Interviewer: The target is a bacterial DUF433 domain-containing protein: MNLNRITFDPNVMGGKPCIRGMRVTVGTIVGLLATGRSNDEIIEAYPYLEMEDLRQALSYAAWRAEEVDIPVVFS

The starting nanobody, numbered sequentially along its chain, is: EVQLVESGGGLVQPGGSLTLSCAASGFTEIADFMAWYRQAPGKKRELVAYILLTGTTNYMKSVKGRFTISRDNAKNSVYLQMNSLRAEDTAVYYCAAKYDDDPDLYWGQGTLVTVSS

Modelled complex:
């Protein structure tokens, strides 16, 4: 799984996962898709995005959604 | 207050040249994306060229090789050098920029370019 377009910089969007160092987050892209926007509509709104950017944003989100929390036992 | 202000439009003959300028004011950050769009009467607004903070540029097919986009980050400005102008380049040209995650662009007021003999 190649996620080389997903970037983390504490000075960009507070360290949220972004696309290629730009101020557009994975969460924003996934949220737009979830509201029913097509890939073409997203690229029209963000003309510098490519289909691979959208694919990697979804791949990253899917990977994070399968993350398992490990319980911490307090004594 | 934030705004984008275009200048440099006018009337030119086919084959002529113009330089459009756009100055951004009131922004605390440098835009990731700056662009020129154009709209001819009765047509949809179309993306002409853009330039990213990295210097990456992109041009619509019909203007490639004739138009050159550039930016000056110290002046928070973007420019469009238009050479070998044709009648089909007649349109209102709009500066646009993206400073945040919002799908909406910041827009200028537009500057008219008329290419006519």
């Amino acid at each position: 799984m190649n996620l080389n377009r997903i970037t983390f910089d504490p000075n960009v969007m507070g360290g949220k996962p972004c696309i290629r160092g730009m101020r557009v987050t994975v969460g924003t892209i996934v949220g737009l898709l979830a509201t029913g926007r097509s890939n073409d509509e997203i690229i029209e709104a963000y003309p510098y995005l490519e289909m691979e950017d959208l694919r990697q944003a979804l791949s990253y989100a899917a990977w994070r959604a399968e993350e398992v929390d490990i319980p911490v036992v307090f004594s | 207050e934030v705004q984008l202000v275009e200048s440099g439009g006018g009337l030119v003959q086919p084959g002529g040249s113009l330089t459009l300028s756009c100055a951004a004011s009131g922004f605390t950050e440098i835009a990731d994306f700056m662009a020129w769009y154009r709209q001819a009467p009765g047509k949809k607004r179309e993306l002409v060229a853009y330039i990213l903070l990295t210097g990456t540029t992109n041009y619509m097919k019909s203007v490639k090789g004739r138009f050159t986009i550039s930016r000056d980050n110290a002046k928070n400005s973007v420019y469009l050098q238009m050479n070998s102008l044709r009648a089909e380049d007649t349109a209102v040209y709009y500066c646009a920029a993206k400073y945040d995650d919002d799908p909406d662009l910041y827009w200028g007021q537009g500057t008219l370019v008329t290419v006519s003999s």

Designer: Every structure and outcome here is predicted, and none comes from a binding measurement.

Interviewer: Does E29K+F33M+K98F in the binder improve predicted binding?

Designer: No, it is a large regression, so the starting design remains our reference. There, binder E29 forms a salt bridge with target R23, F33 rests on target P47 and Y48, and K98 lies against target Y46 and Y48 while hydrogen bonding to the A45 backbone. The variant cannot be placed reliably, and no single substitution can be blamed.

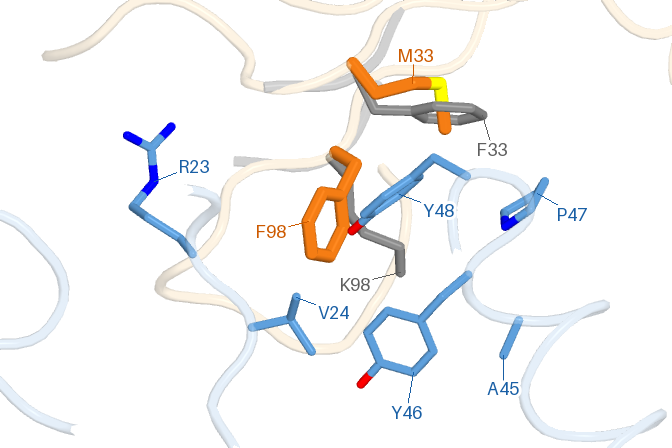
K98F+F33M is laid onto the earlier pose near target R23, A45, Y46, P47 and Y48, with old side chains gray, new ones orange and target residues blue. Dashes in these pictures mark polar contacts in a single prediction; some don't hold up in repeat predictions, and the text doesn't count them.

Interviewer: Tell me plainly whether Y50F+L52H+D101N helps or harms modelled binding.

Designer: Neither, really, and the reference stays. Binder F50 and H52 still meet target Y48, and H52 also reaches target M22. N101 gives up the aspartate's hydrogen bonds to target T25, T28 and Y46. New contacts, including a bond from binder D100 to the target's R23 backbone, may compensate.

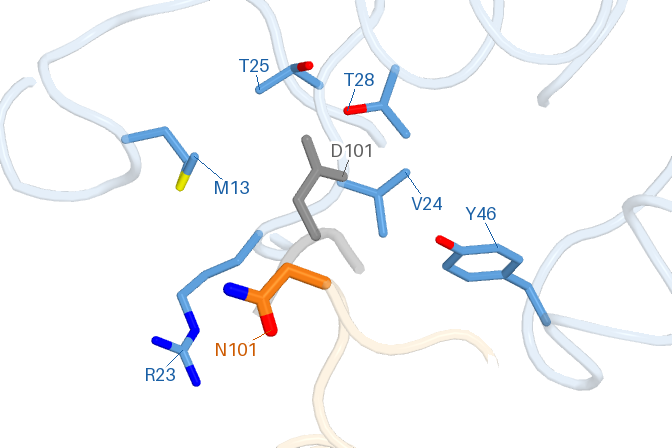
D101N is shown with target M13, V24, T25, T28 and Y46.

Interviewer: Does D101R make the association less stable?

Designer: No, predicted stability is about the same, and it is not kept. Arginine loses the aspartate's hydrogen bonds and touches only target M13. The binder shifts, its Y50 bonding to target E50 and its L52 meeting target R20, which perhaps offsets the loss.

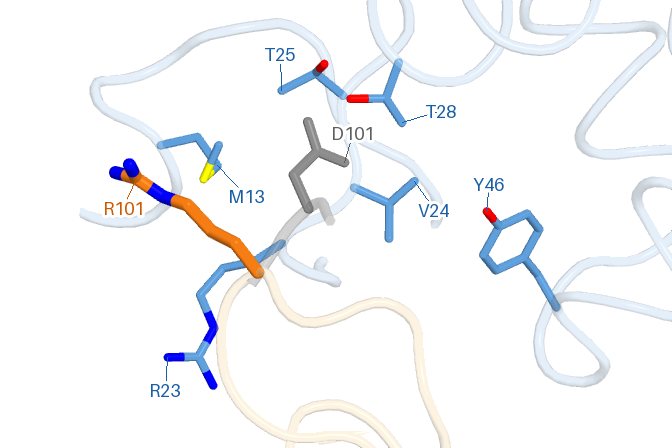
D101R is shown with target M13, V24, T25, T28 and Y46.

Interviewer: Is the F33G design an improvement?

Designer: No, a predicted regression. Glycine removes the ring that covers target P47 and Y48, and no dependable pose emerges. Proline and tyrosine rings offer flat, largely nonpolar faces, which probably need a substantial side chain against them.

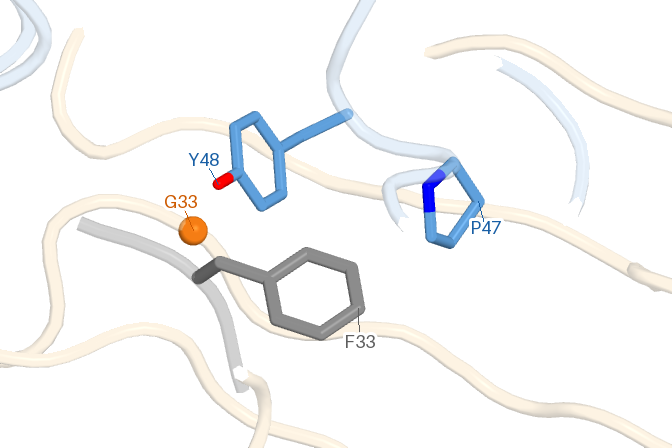
F33G is shown with target P47 and Y48.

Interviewer: Does L52N help or harm?

Designer: It helps predicted binding, and this design becomes the reference. Leucine sits against target Y48, whereas asparagine only grazes target R20. The gain may come from the accompanying shift: binder K98 trades the target's A45 backbone for that of R23, and binder P103 meets target T28 and bonds through its backbone to Y48.

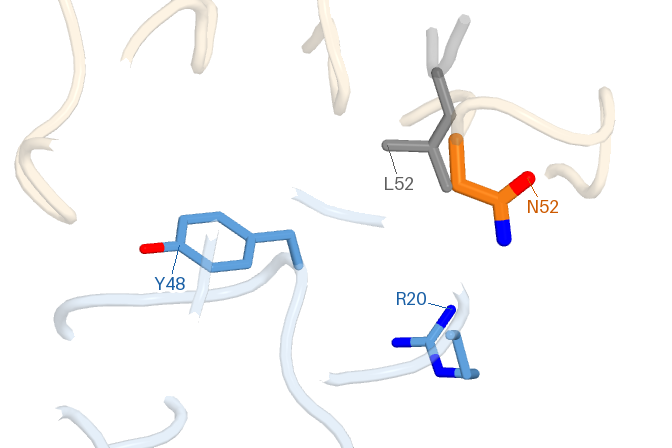
L52N is shown with target R20 and Y48.

Interviewer: Does P103F destabilize the modelled complex?

Designer: Yes, greatly. The reference's proline nestles against target T28 and Y46, with that backbone bond to Y48. With phenylalanine, the binder's placement is uncertain. A bulky ring, or the loss of proline's rigidity, may not suit this particular arrangement of CDR3, the third binding loop.

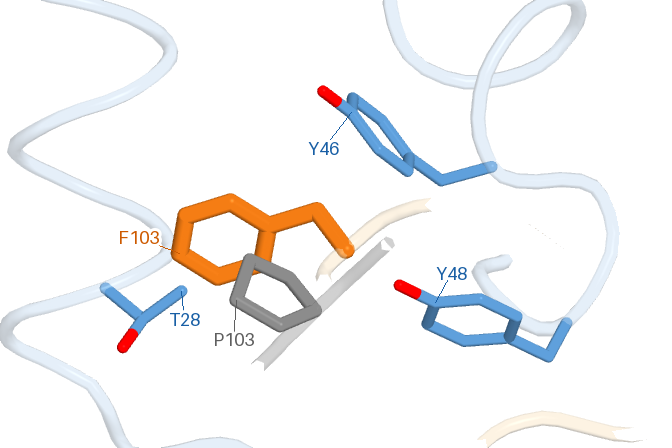
P103F is shown with target T28, Y46 and Y48.

Interviewer: Does E29D represent an improvement in binding?

Designer: Yes, a predicted improvement, and it joins L52N in the reference. Binder E29 by now only brushes target R23, while aspartate lies against it and forms a salt bridge. The charge is unchanged, so the shorter side chain presumably positions its carboxylate better.

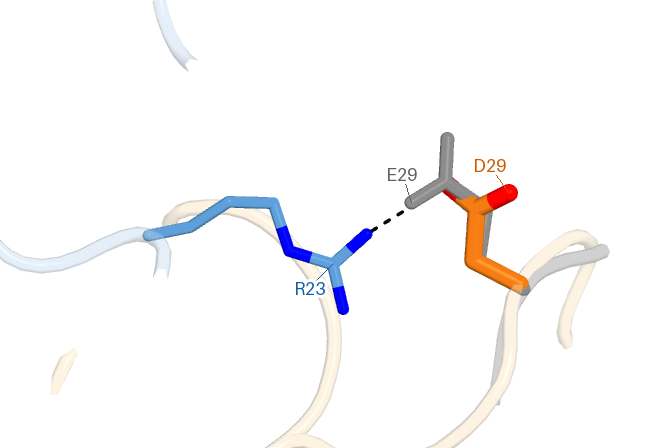
E29D is shown with target R23.

Interviewer: Plainly, does K98R help or harm?

Designer: It harms predicted binding severely. The lysine bonds to the target's R23 backbone and leans on its Y48; the arginine design finds no convincing pose. Arginine keeps the charge, but its broader tip may not fit in this setting.

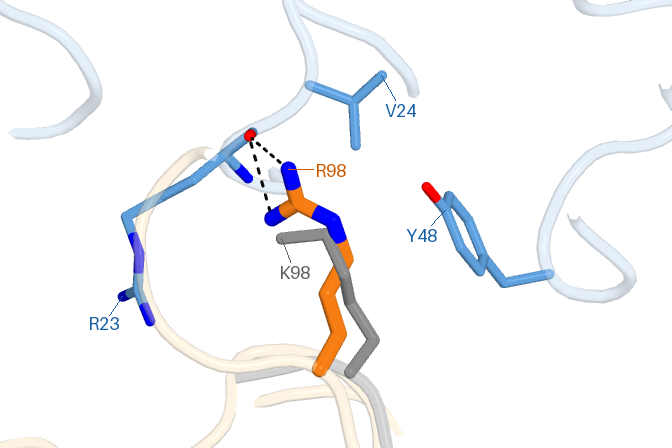
K98R is shown with target R23, V24 and Y48.

Interviewer: Does D32Q+Y99D+D100W make the association less stable?

Designer: Yes, far less stable in the prediction, with no trustworthy placement. In the reference, binder D32 touches target M22 and holds R23 by a salt bridge and a backbone hydrogen bond, while binder Y99 and D100 hardly reach that arginine. Losing the salt bridge could matter, but the three effects cannot be separated.

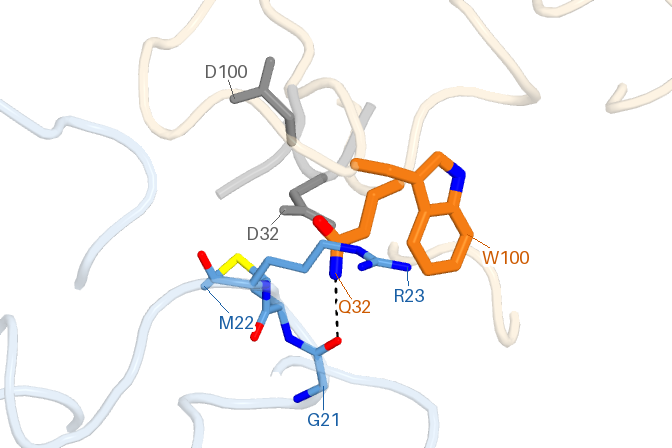
D32Q+D100W is shown with target G21, M22 and R23.

Interviewer: With E29D in place, is P103F an improvement?

Designer: No, again a large predicted regression. Proline's contacts with target T28, Y46 and Y48 are as before, and the phenylalanine design again has no reliable pose. Evidently the salt bridge from binder D29 is not enough to accommodate it.

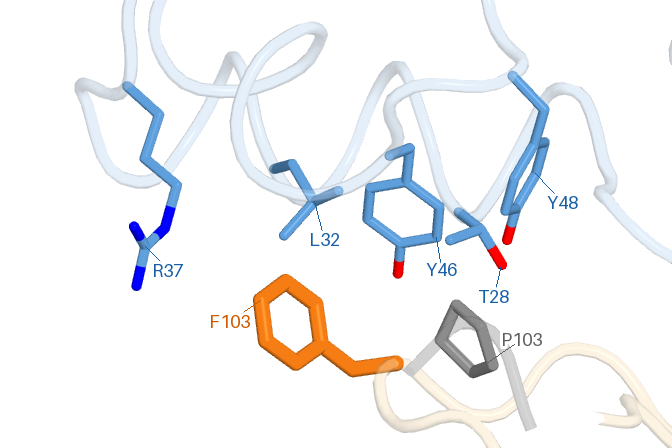
P103F is shown with target T28, L32, R37, Y46 and Y48.

Interviewer: Tell me whether N52L+K98R+P103F helps or harms.

Designer: It helps predicted binding, giving a new reference that also retains D29. The pose shifts, and binder L52 and Y50 return to target Y48. Binder R98 bonds to the target's A45 backbone and Y48 and lies along Y46. Binder F103 reaches target L32, R37 and A45, its backbone bonding to Y46.

Interviewer: Why would substitutions that fail separately work together?

Designer: Restoring leucine may favor a pose with room for both larger side chains, though no design isolates that effect. A substitution's value depends on its neighbors.

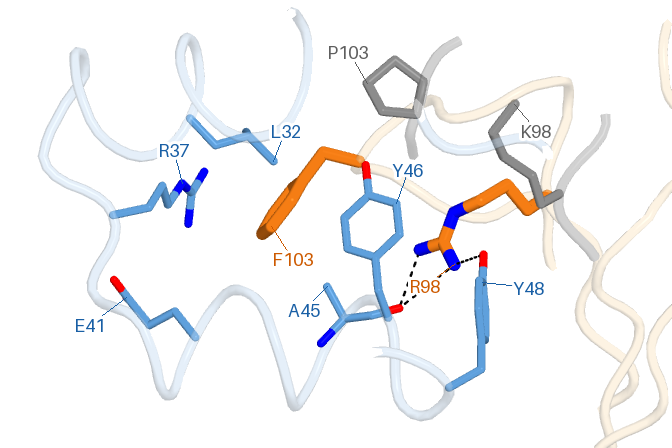
P103F+K98R is shown with the old binder laid onto the new pose, near target L32, R37, A45, Y46 and Y48.

Interviewer: Does F33V+Y50E+D102S weaken the association?

Designer: Yes, it is predicted to be much weaker, with no clear pose. Binder F33 and Y50 both cover target P47 and Y48, while D102 skims target Y46. Shrinking one ring to valine and swapping the other for a charge probably spoils that nonpolar contact, although serine may contribute.

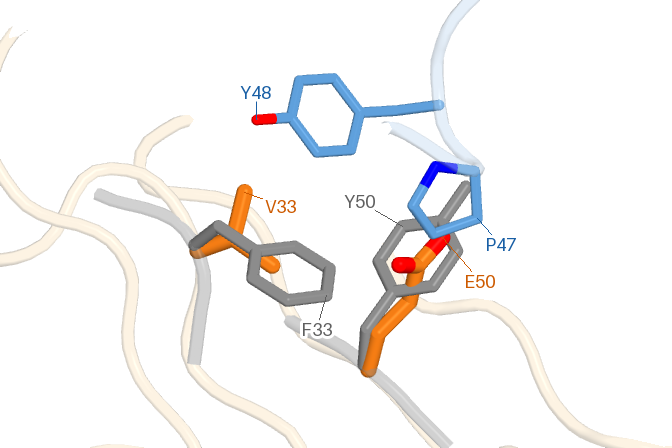
Y50E+F33V is laid onto the earlier pose beside target P47 and Y48.

Interviewer: Does D102V improve binding?

Designer: No, it is a predicted regression. Either residue makes only glancing contact with target Y46. Binder F103 gains packing against that tyrosine, and binder D100 loses target M13, but these contacts do not clearly explain the result.

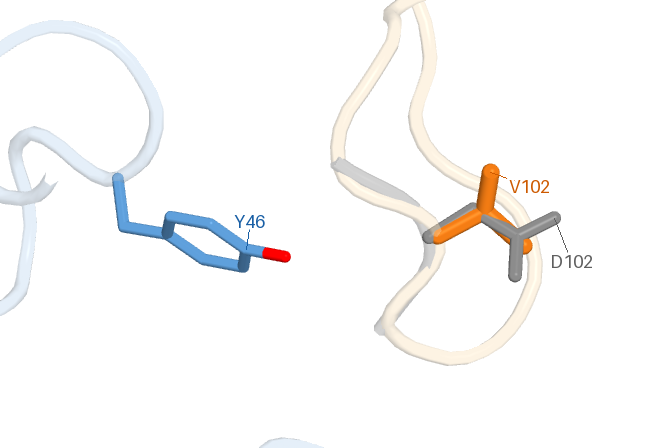
D102V is shown with target Y46.

Interviewer: Does the reversal R98K help or harm?

Designer: It harms modelled binding, so arginine stays. Lysine preserves the contacts with target A45 and Y46 but loses the hydrogen bond to Y48. In this pose, arginine's wider head appears better able to bridge the backbone and the tyrosine.

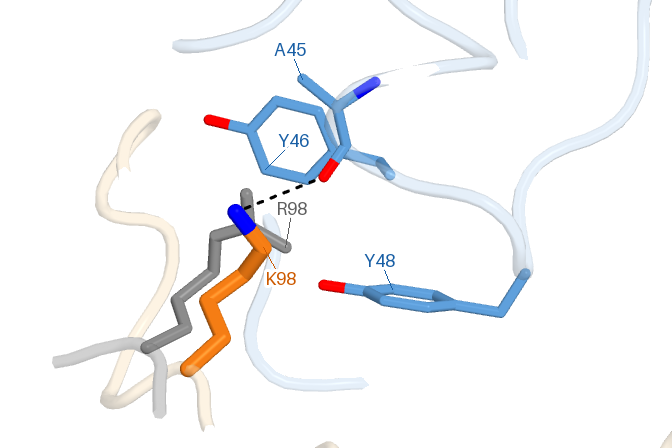
R98K is shown with target A45, Y46 and Y48.

Interviewer: Does D29F+R98K+F103P make the complex less stable?

Designer: Yes, computed stability falls sharply. Binder F29 settles against target R23, which D29 scarcely touches in the current reference. However, lysine loses the bond to target Y48, proline leaves target L32, R37 and A45, and binder D100 loses its salt bridge to target R23. Those losses likely outweigh the new contact.

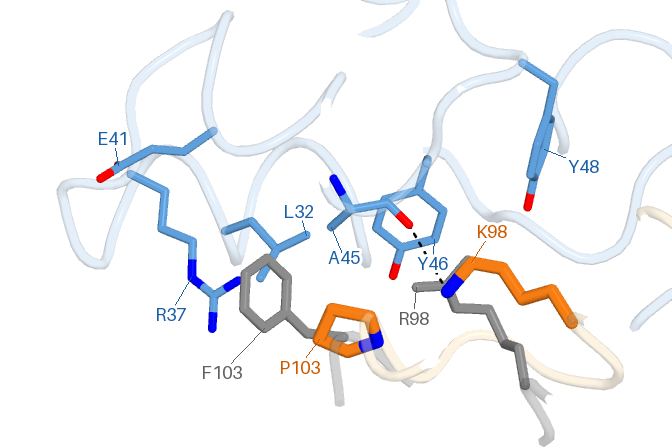
F103P+R98K is shown with target L32, R37, A45, Y46 and Y48.

Interviewer: Is F33R an improvement?

Designer: No, a large predicted regression, without a credible pose. Arginine is big, but it brings a charge where phenylalanine covers target P47 and Y48. Size alone seems insufficient there.

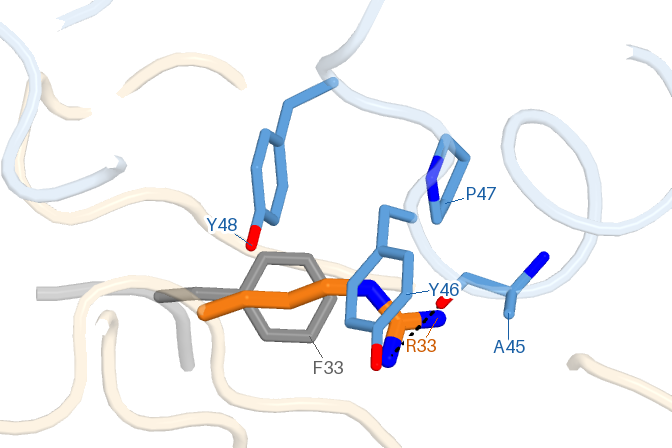
F33R is shown with target A45, Y46, P47 and Y48.

Interviewer: Does D29S+R98K+F103P help or harm?

Designer: It harms predicted binding greatly, and the binder cannot be confidently placed. Binder D29 has little contact to lose, so I suspect the removal of R98 and F103, which engage the target around A45 and Y46. That pair of reversals fares badly with either serine or phenylalanine at binder position 29, though both designs also lose its charge.

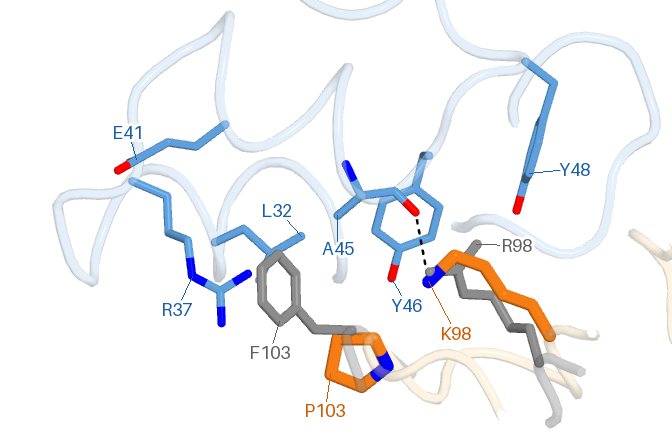
R98K+F103P is shown with target L32, R37, A45, Y46 and Y48.

Interviewer: Does F33M make the association less stable?

Designer: No, expected stability is about the same, and the reference keeps phenylalanine. Methionine covers target P47 and Y48 too, suggesting that nonpolar bulk matters more here than an aromatic ring.

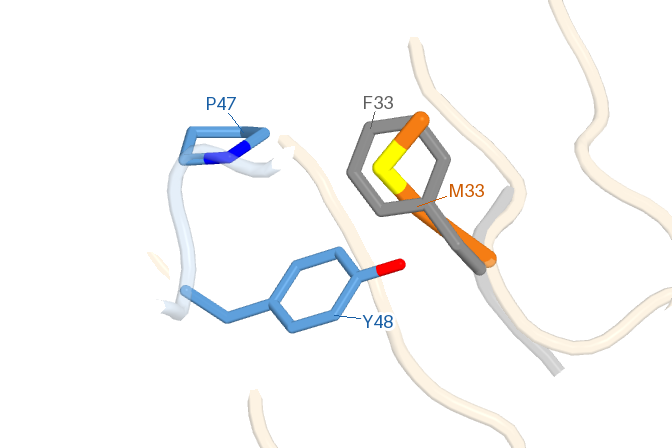
F33M is shown with target P47 and Y48.

Interviewer: Which design is best overall?

Designer: The one carrying E29D+K98R+P103F, with leucine restored at position 52. It is predicted to bind far better than the start, with moderate confidence in its interface: EVQLVESGGGLVQPGGSLTLSCAASGFTDIADFMAWYRQAPGKKRELVAYILLTGTTNYMKSVKGRFTISRDNAKNSVYLQMNSLRAEDTAVYYCAARYDDDFDLYWGQGTLVTVSS

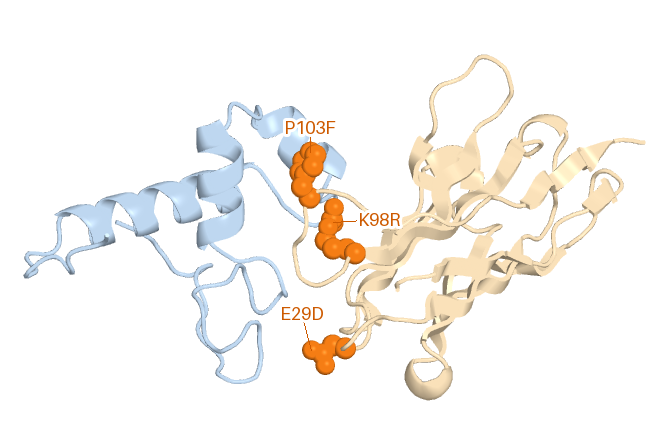
The final complex shows the target in pale blue and the binder in pale orange, with E29D+K98R+P103F as orange spheres.

Interviewer: What does this target want from a binder?

Designer: The predictions favor nonpolar cover over target P47 and Y48, supplied by binder F33, L47, Y50 and L52, with methionine acceptable at 33. In that setting they favor binder R98 bridging the target's A45 backbone and Y48, together with binder F103 against target L32, R37 and A45.

They also favor acidic residues near target R23. Binder D100 forms the final salt bridge and D32 lies alongside, while D29 shows its benefit in an earlier pose. Binder D101 bonds to target T25, T28 and Y46, although the starting design tolerates its replacement.

They argue against glycine or arginine at binder position 33, valine at 102, and introducing R98 or F103 singly while position 52 is asparagine.